The target is a Death-on-curing family protein from Gammaproteobacteria.

Target sequence: MDMRKIKMLTIEEVIKIHDDILNNSGGLAGLSLYKSLEAALNRAENYSFYEEVNDLFEIASIYCIAIAQGHLFNDGNKRTAFSVMYNFLEINGYELEAKSKIIVDVMLKVAEKKLTKKELSKWIKENVLTKIIRKQIIQ

Starting nanobody, numbered sequentially along the chain: QVQLVESGGGLVQPGGRLRLSCAASGFTSDIYLMQWYRQSPGTERELVAAIIPANGKADYGDSVKGRFTISRDNAKTTVYLEMNSLKPEDTATYYCSADVGSGQYWGRGTQVTVSS

Folding the sequences together gives this model.
């Protein structure tokens, strides 16, 4: 048996994802939002650690929910939450693939607290593809 | 106790067909990915095919696309590799693998030999 460690995004990577989204949106509300984003990541990491969550798709859900429902919620938070979740799955060998309309509907439900962690995790499991050539991210 | 047991390997002629099976038992965690790898002496292990048990979606290595089909039977916790149009280059030990998020489990392998 070969042990594989789940790869986590760093706060710097998450901030870069968020900044890329904001650059297309404009604005200077970054510092308060960055603190809110960091707090959301810390909550997700603490929850996963103390609950001993080893389920890759449940970890993805925890990060997505924490960011989408963050203290300073807005439309940018939904896009950041999805992008963080997407990138977390990708560095772990999975590509989330769904129609844009479905993604928007799911993320709206997440932001409105109408989708639980387990329901989101199930949706993720049903909509990922494996990237068979993808072997280096874990190195 | 976790077990992956491959079967169905053998000797076939070029152009022939084989069906490999991989039965999984003893898993207490969800299996997120079932995979077939292969390895010839002196080479690195090559990922051949993968399937996601939760949704049945599959992907294949370029050298086997169109010839091999991976499928699942969740009721039996078993995956299959249907190998058609076999070539001598497909000769290898074929290994089943199960990914549970934190690691991969491996079977002992089954030999496939494609020769005239």
């Amino acid at each position: 048996m070969d042990m594989r460690k789940i790869k986590m995004l760093t706060i710097e990577e998450v901030i870069k994802i968020h900044d890329d989204i904001l650059n297309n949106s404009g604005g200077l509300a970054g510092l308060s939002l960055y603190k809110s984003l960091e707090a959301a990541l810390n909550r997700a990491e603490n929850y996963s650690f103390y609950e001993e969550v080893n389920d890759l798709f449940e970890i993805a859900s925890i990060y997505c929910i924490a960011i989408a429902q963050g203290h300073l919620f807005n439309d940018g938070n939904k896009r950041t939450a999805f992008s963080v979740m997407y990138n977390f799955l990708e560095i772990n060998g999975y590509e989330l693939e769904a129609k844009s309309k479905i993604i928007v509907d799911v993320m709206l439900k997440v932001a409105e607290k109408k989708l639980t962690k387990k329901e989101l995790s199930k949706w993720i499991k049903e909509n990922v593809l494996t990237k068979i050539i993808r072997k280096q991210i874990i190195q | 106790q976790v077990q992956l047991v491959e079967s169905g390997g053998g000797l076939v002629q070029p152009g022939g067909r084989l069906r490999l099976s991989c039965a999984a038992s003893g898993f207490t965690s969800d299996i997120y990915l079932m995979q077939w790898y292969r390895q010839s002496p002196g080479t690195e292990r090559e990922l051949v095919a993968a399937i996601i048990p939760a949704n049945g979606k599959a992907d294949y290595g370029d050298s086997v696309k169109g010839r091999f089909t991976i499928s699942r039977d969740n009721a039996k916790t078993t995956v299959y590799l249907e190998m058609n149009s076999l070539k001598p280059e497909d000769t290898a030990t074929y290994y089943c693998s199960a990914d549970v998020g934190s690691g991969q489990y491996w079977g002992r392998g089954t030999q496939v030999t494609v020769s005239s």

All structures and binding effects here come from computation, not from measurement.

## Variant 1: G103R

The binder's Gly103, in CDR3, only grazes target Asp2, Met3 and Arg4. With arginine here, predicted binding is improved, and the edit enters the working design. Arg103 is just as loosely engaged, while binder Tyr32 picks up target Leu56 and Tyr94 and binder Asn55 loses a hydrogen bond. These contacts do not clearly explain the gain.

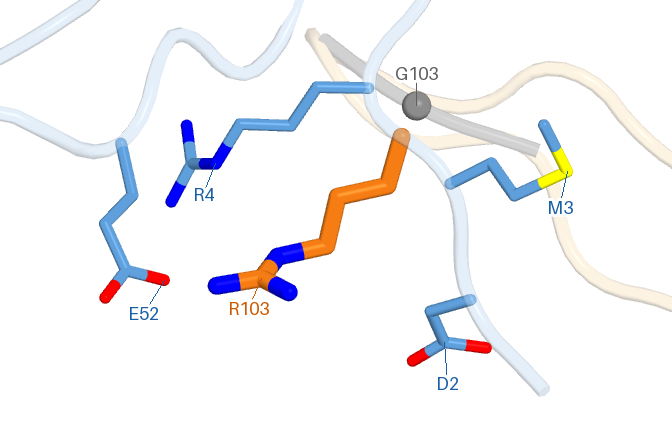
G103R beside target Asp2, Met3 and Arg4, with the old side chain gray, the new one orange and target residues blue. In every panel, a dashed line is a polar contact in that particular model; the text counts only contacts that most of the models share.

## Variant 2: Y32N

Tyr32 in CDR1 rests against target Leu56, Phe57 and Tyr94. The variant scores far above the working design and replaces it. Asn32 still touches Phe57 and hydrogen-bonds to target Asp55, while binder Ala50 now reaches target Ile132. A small polar group may fit this spot more easily than a bulky ring, letting the rest of the binder settle.

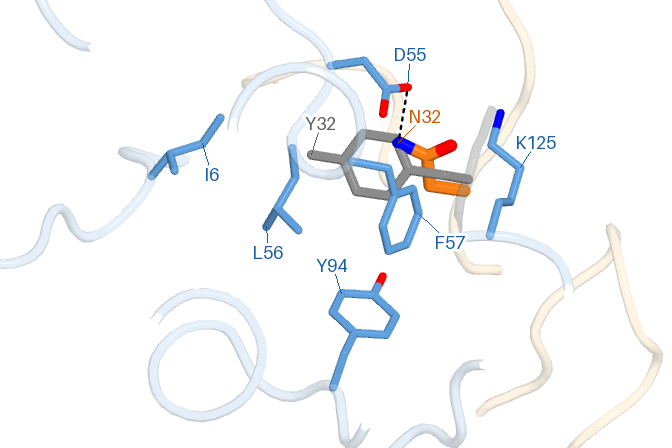
Y32N with target Asp55, Leu56, Phe57 and Tyr94.

## Variant 3: A50T

Ala50 in CDR2 lies against target Ile132. Predicted binding is essentially unchanged with threonine, so the working design stays as it is. Thr50 touches Thr130 as well as Ile132. Elsewhere, binder Gln35 gains a hydrogen bond to target Arg4 as binder Gln104 loses one, so the changes may simply balance.

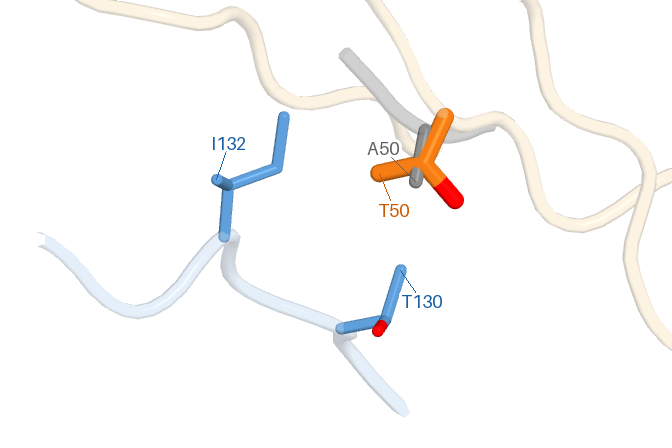
A50T next to target Thr130 and Ile132.

## Variant 4: L33N+A50T+I52N

Leu33 in CDR1 contacts target Thr130, Ala50 contacts Ile132, and Ile52 in CDR2 covers Tyr94 and the strand from Val128 to Thr130. The combination is expected to enhance affinity, and all three edits are carried forward.

The binder shifts its pose. Asn33 hydrogen-bonds to the backbone of Val128 and Thr130 and to the Thr130 side chain, which also bonds with binder Thr50 and Gln35. Asn52 bonds to the backbone of Lys125, Glu126 and Val128. Binder Asn32 trades target Asp55 for Tyr94, and binder Asp30 gives up its salt bridge to Lys125.

Asparagine's amide can both donate and accept hydrogen bonds, so it plausibly satisfies exposed backbone groups that leucine and isoleucine can only cover. This variant alone cannot divide the credit among the edits.

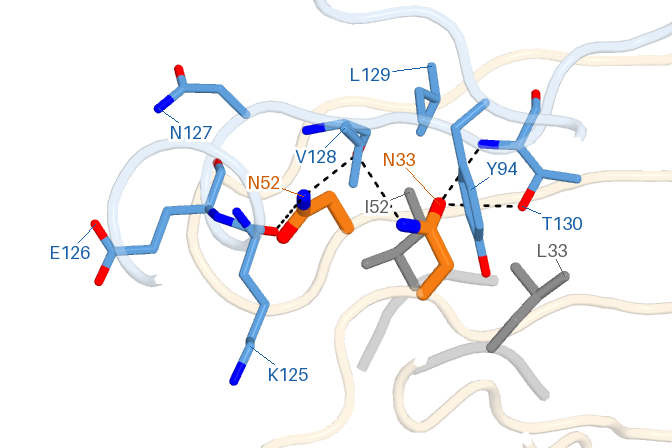
L33N and I52N along target Lys125 to Thr130, with Tyr94.

## Variant 5: I51D+D99R+S102E

Ile51 in CDR2 is barely in reach of target Leu129. In CDR3, Asp99 forms a salt bridge with target Arg4 and a hydrogen bond with Tyr94, and Ser102 pairs backbone to backbone with Arg4. Together the edits are predicted to be severely damaging and are dropped. No reliable binding mode emerges. Arg99 would set a positive charge against Arg4, and Asp51 may disturb a position that usually faces the nanobody's core, but neither cause is isolated.

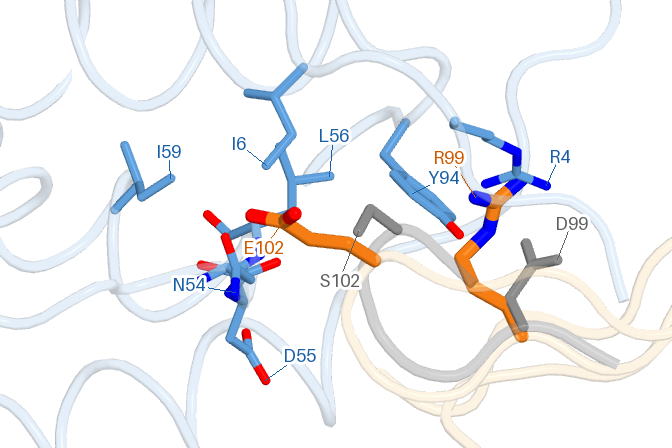
D99R and S102E overlaid on the earlier pose, near target Arg4, Asp55 and Tyr94.

## Variant 6: N33T+N52G+A54P

Asn33 and Asn52 hold the target backbone between Lys125 and Thr130, and Ala54 in CDR2 leans on Glu126. This variant scores far below the working design, with no dependable placement on the target. Losing both amides probably dismantles the backbone bonding, and proline could also distort the loop.

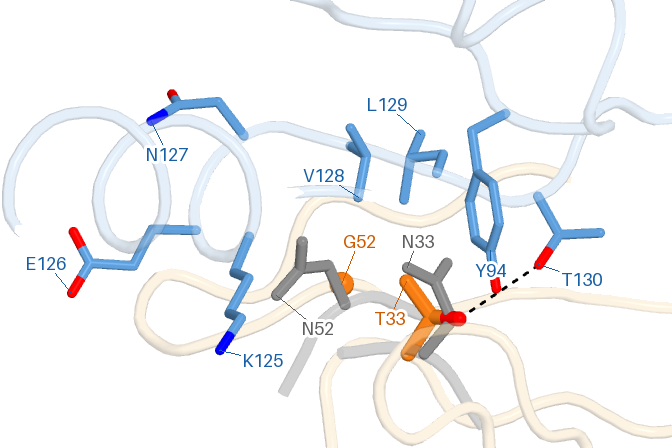
N33T and N52G with target Tyr94 and Lys125 to Thr130.

## Variant 7: N33L+K57R+Y105R

Asn33 bonds to target Val128 and Thr130, Lys57 in CDR2 skims Glu97 and Leu129, and Tyr105 in CDR3 sits on Met1. Predicted binding is reduced, and none of the edits is kept. Arg57 gains a salt bridge with Glu97, but Leu33 offers only nonpolar contact and Arg105 finds no stable partner. Binder Asn32, Asn52 and Ser102 also lose hydrogen bonds. The new charge pair apparently cannot cover these losses.

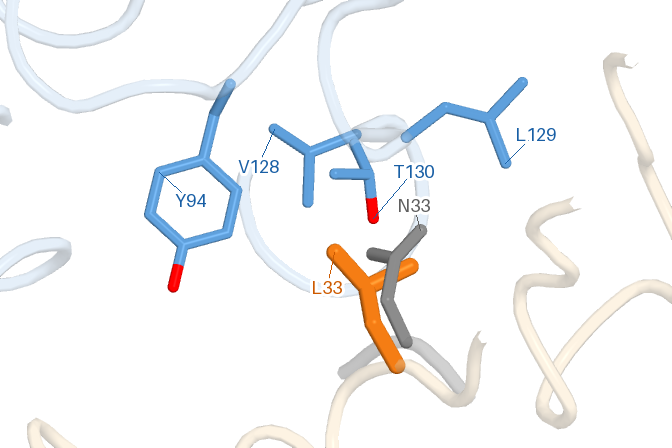
N33L against target Tyr94, Val128, Leu129 and Thr130.

## Variant 8: N33L

Here the only edit is at Asn33, which touches target Tyr94 and Leu129 besides bonding to Val128 and Thr130. Restoring the original leucine is computed to be strongly unfavorable. Leu33 contacts all of these residues but hydrogen-bonds to none. Binder Asn32 also loses its bond to Tyr94, and Asn52 its bond to Glu126.

Since the two side chains are similar in size, the amide is probably what matters. The milder drop in variant 7 suggests that its other edits partly compensated.

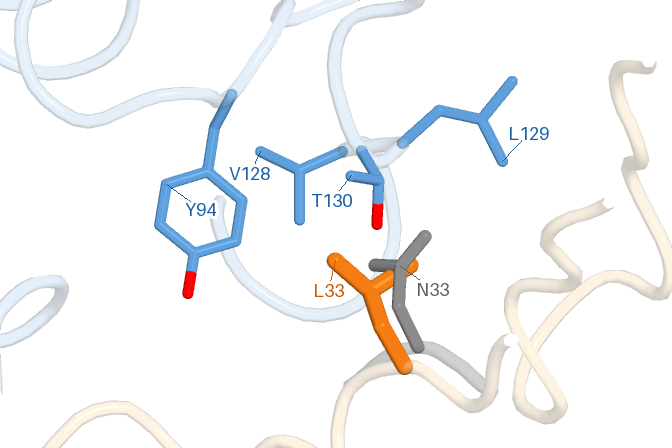
N33L with target Tyr94 and the Val128 to Thr130 strand.

## Variant 9: D30H+N33K+I51T

Asp30 in CDR1 and Ile51 have only marginal contact, with target Lys125 and Leu129 respectively, whereas Asn33 is bonded to the target strand. The set is expected to reduce affinity sharply, and the complex cannot be modelled with confidence. Lysine is long and cannot accept hydrogen bonds, making position 33 a likely culprit, though the other edits may contribute.

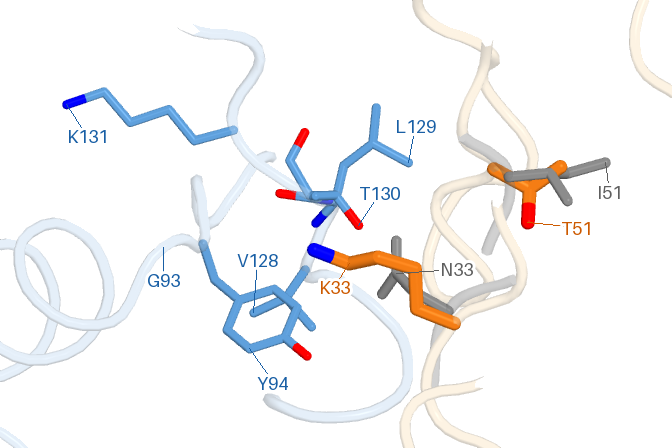
N33K and I51T overlaid on the earlier pose, beside target Tyr94 and Val128 to Lys131.

## Variant 10: I51G+G101D+S102D

Ile51 brushes target Leu129, Gly101 in CDR3 sits loosely by Arg4, Phe57 and Tyr94, and Ser102 bonds to Arg4 through its backbone. The variant scores below the working design and is set aside. Asp102 keeps the backbone bond. Asp101 forms a salt bridge with target Lys125 but also presses against target Asp55. That repulsion could be responsible, as could weaker support for CDR2 from Gly51.

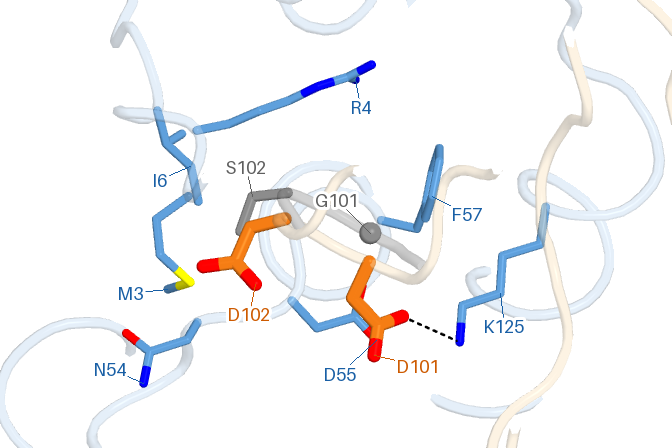
G101D and S102D near target Arg4, Asp55, Phe57 and Lys125.

## Variant 11: N55D

The binder's Asn55, in CDR2, hydrogen-bonds to the backbone of target Glu126. With aspartate, predicted binding is greatly reduced. Asp55 on the binder loses the bond and hardly meets Glu126. The shape is almost identical, but a carboxylate cannot donate to a backbone carbonyl, and its charge is probably unwelcome beside a glutamate.

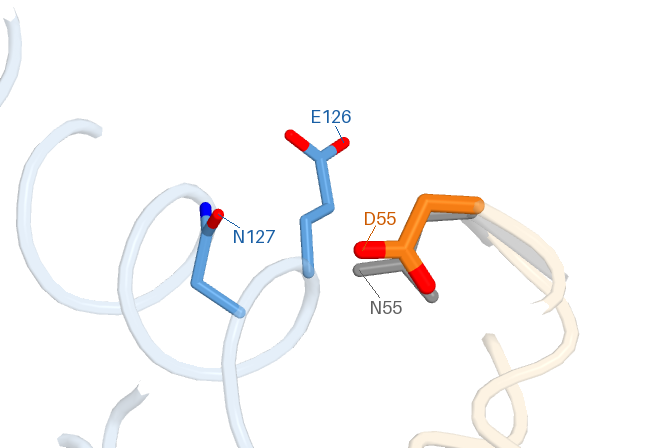
N55D beside target Glu126 and Asn127.

## Variant 12: A54V+D99G+G101A

Ala54 touches target Glu126, Asp99 engages Arg4 and Tyr94, and Gly101 has little contact. These edits are computed to be highly unfavorable. Val54 still touches Glu126 and Ala101 reaches target Asp55, but Gly99 holds nothing steadily, and binder Thr50 loses its bond to Thr130. Removing the Asp99 carboxylate is the most plausible cause, although it is not tested alone.

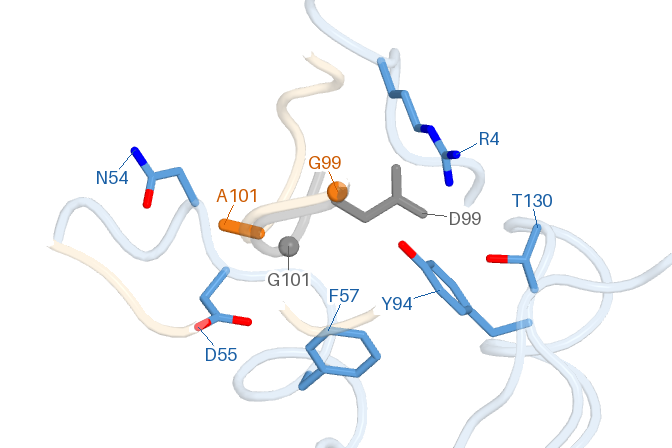
D99G and G101A with target Arg4, Asp55, Phe57 and Tyr94.

## Variant 13: Q35A

Gln35, at the end of CDR1, hydrogen-bonds to target Thr130. Trimming it to alanine is expected to reduce affinity. Ala35 no longer holds the target, and binder Asn33 loses its bond to Val128 and its contact with Tyr94 and Leu129. Despite new contacts from binder Leu47, Thr50 and Lys57, the glutamine appears necessary to keep Asn33 well seated.

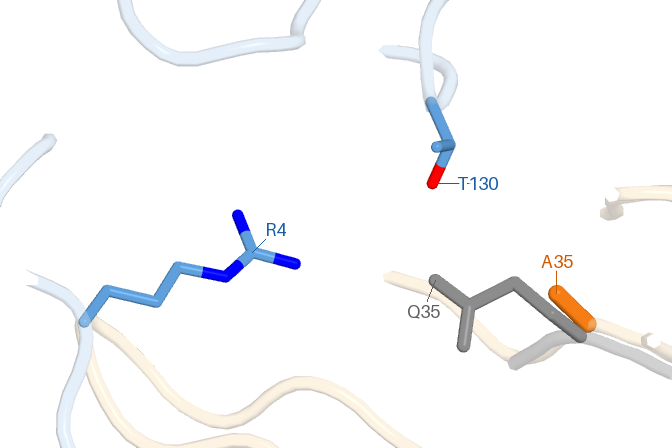
Q35A with target Arg4 and Thr130.

## Variant 14: N33L+N52I+D99A

Asn33 and Asn52 bond to the target backbone from Lys125 to Thr130, and Asp99 to Arg4 and Tyr94. Making all three nonpolar is predicted to be very damaging, and no credible pose is found. N33L is already costly alone, and the other edits presumably strip away further polar anchors.

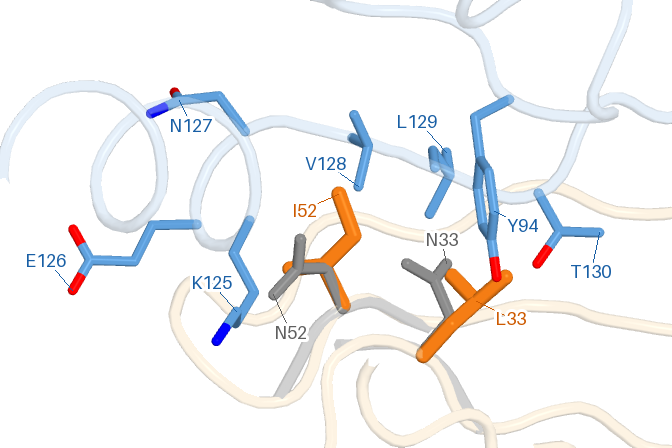
N33L and N52I overlaid on the earlier pose, along target Tyr94 and Lys125 to Thr130.

## Variant 15: D59I+R103Y+Y105W

Asp59 in CDR2 touches target Ile132 and forms a salt bridge with Arg134. Arg103 now lies against Met1 and Met3, and Tyr105 against Met1. The variant scores below the working design and is not adopted. The new aromatic rings reach only the same methionines, while Ile59 adds contact with Leu129 at the expense of the salt bridge. That lost charge pair may explain the drop, but the edits cannot be separated.

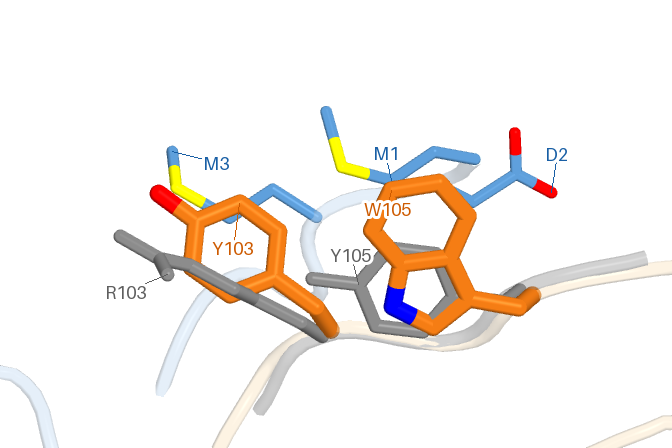
R103Y and Y105W beside target Met1, Asp2 and Met3.

## Variant 16: N52E

Asn52 bonds to the backbone of target Lys125, Glu126 and Val128. Glutamate here scores far below the working design and leaves no trustworthy pose. Helix ends like this one typically expose carbonyl oxygens, so a longer, negative side chain with no donor is probably a poor match.

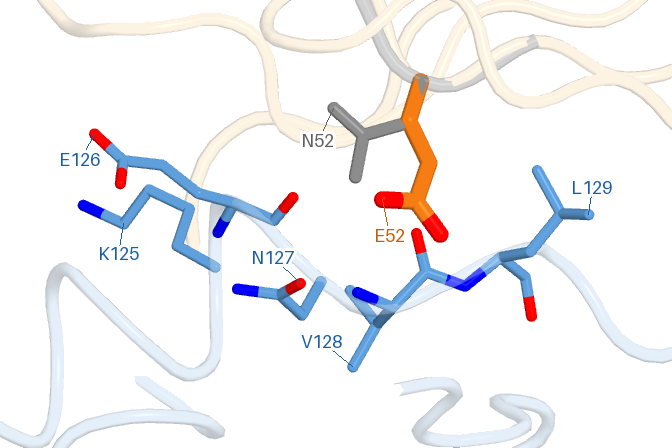
N52E overlaid on the earlier pose, near target Lys125 to Leu129.

## Variant 17: S102R

Ser102 meets target Arg4 through a backbone hydrogen bond. Arginine is predicted to be tolerated, with no clear advantage, so serine stays. Arg102 preserves the bond and adds contact with target Met3, Arg4 and Ile6. The position seems to work mainly through its backbone.

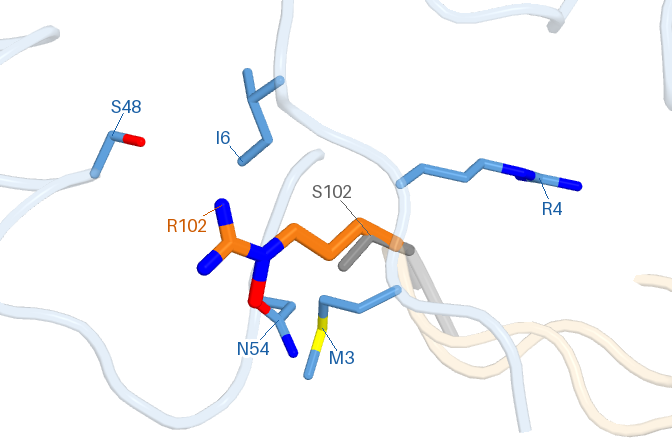
S102R with target Met3, Arg4 and Ile6.

## Variant 18: N33T

Asn33 bonds to both the Thr130 side chain and the backbone of the target strand. Predicted binding is reduced with threonine. Thr33 keeps the side-chain bond but not the backbone bonds, and binder Asn32, Thr50 and Asn52 lose hydrogen bonds too. A short hydroxyl seems to do part of the amide's job, which fits a smaller penalty than leucine's.

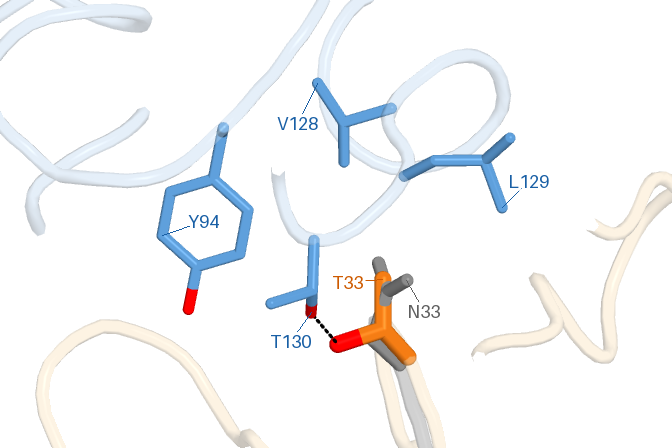
N33T against target Tyr94, Val128, Leu129 and Thr130.

## The resulting design

The best design overall is variant 4, carrying Y32N+L33N+A50T+I52N+G103R. Its predicted binding is far above that of the starting nanobody, and its interface is modelled with confidence.

Final sequence: QVQLVESGGGLVQPGGRLRLSCAASGFTSDINNMQWYRQSPGTERELVATINPANGKADYGDSVKGRFTISRDNAKTTVYLEMNSLKPEDTATYYCSADVGSRQYWGRGTQVTVSS

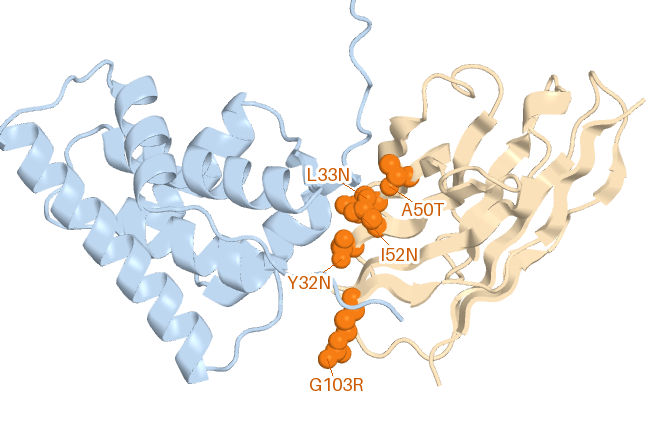
The final complex, with the target pale blue, the binder pale orange and the changed side chains as orange spheres.

The predictions favor a binder that hydrogen-bonds to the target's helix end and strand, from Lys125 to Thr130. Asparagines at binder positions 33, 52 and 55 address that backbone, while Gln35 and Thr50 engage the Thr130 side chain, though threonine at 50 gives no gain by itself. At position 32, asparagine is much preferred to tyrosine.

On either side, the models favor keeping Asp99 opposite target Arg4 and Asp59 opposite Arg134, although that evidence comes only from combined edits. CDR3 also pairs with the target's N-terminal backbone, with serine or arginine acceptable at 102 and arginine preferred to glycine at 103.

The predictions argue against acidic residues at 52 or 55, leucine or threonine at 33, and shortening Gln35. Extra nonpolar contact or a new salt bridge is not expected to repay the loss of this hydrogen-bond network.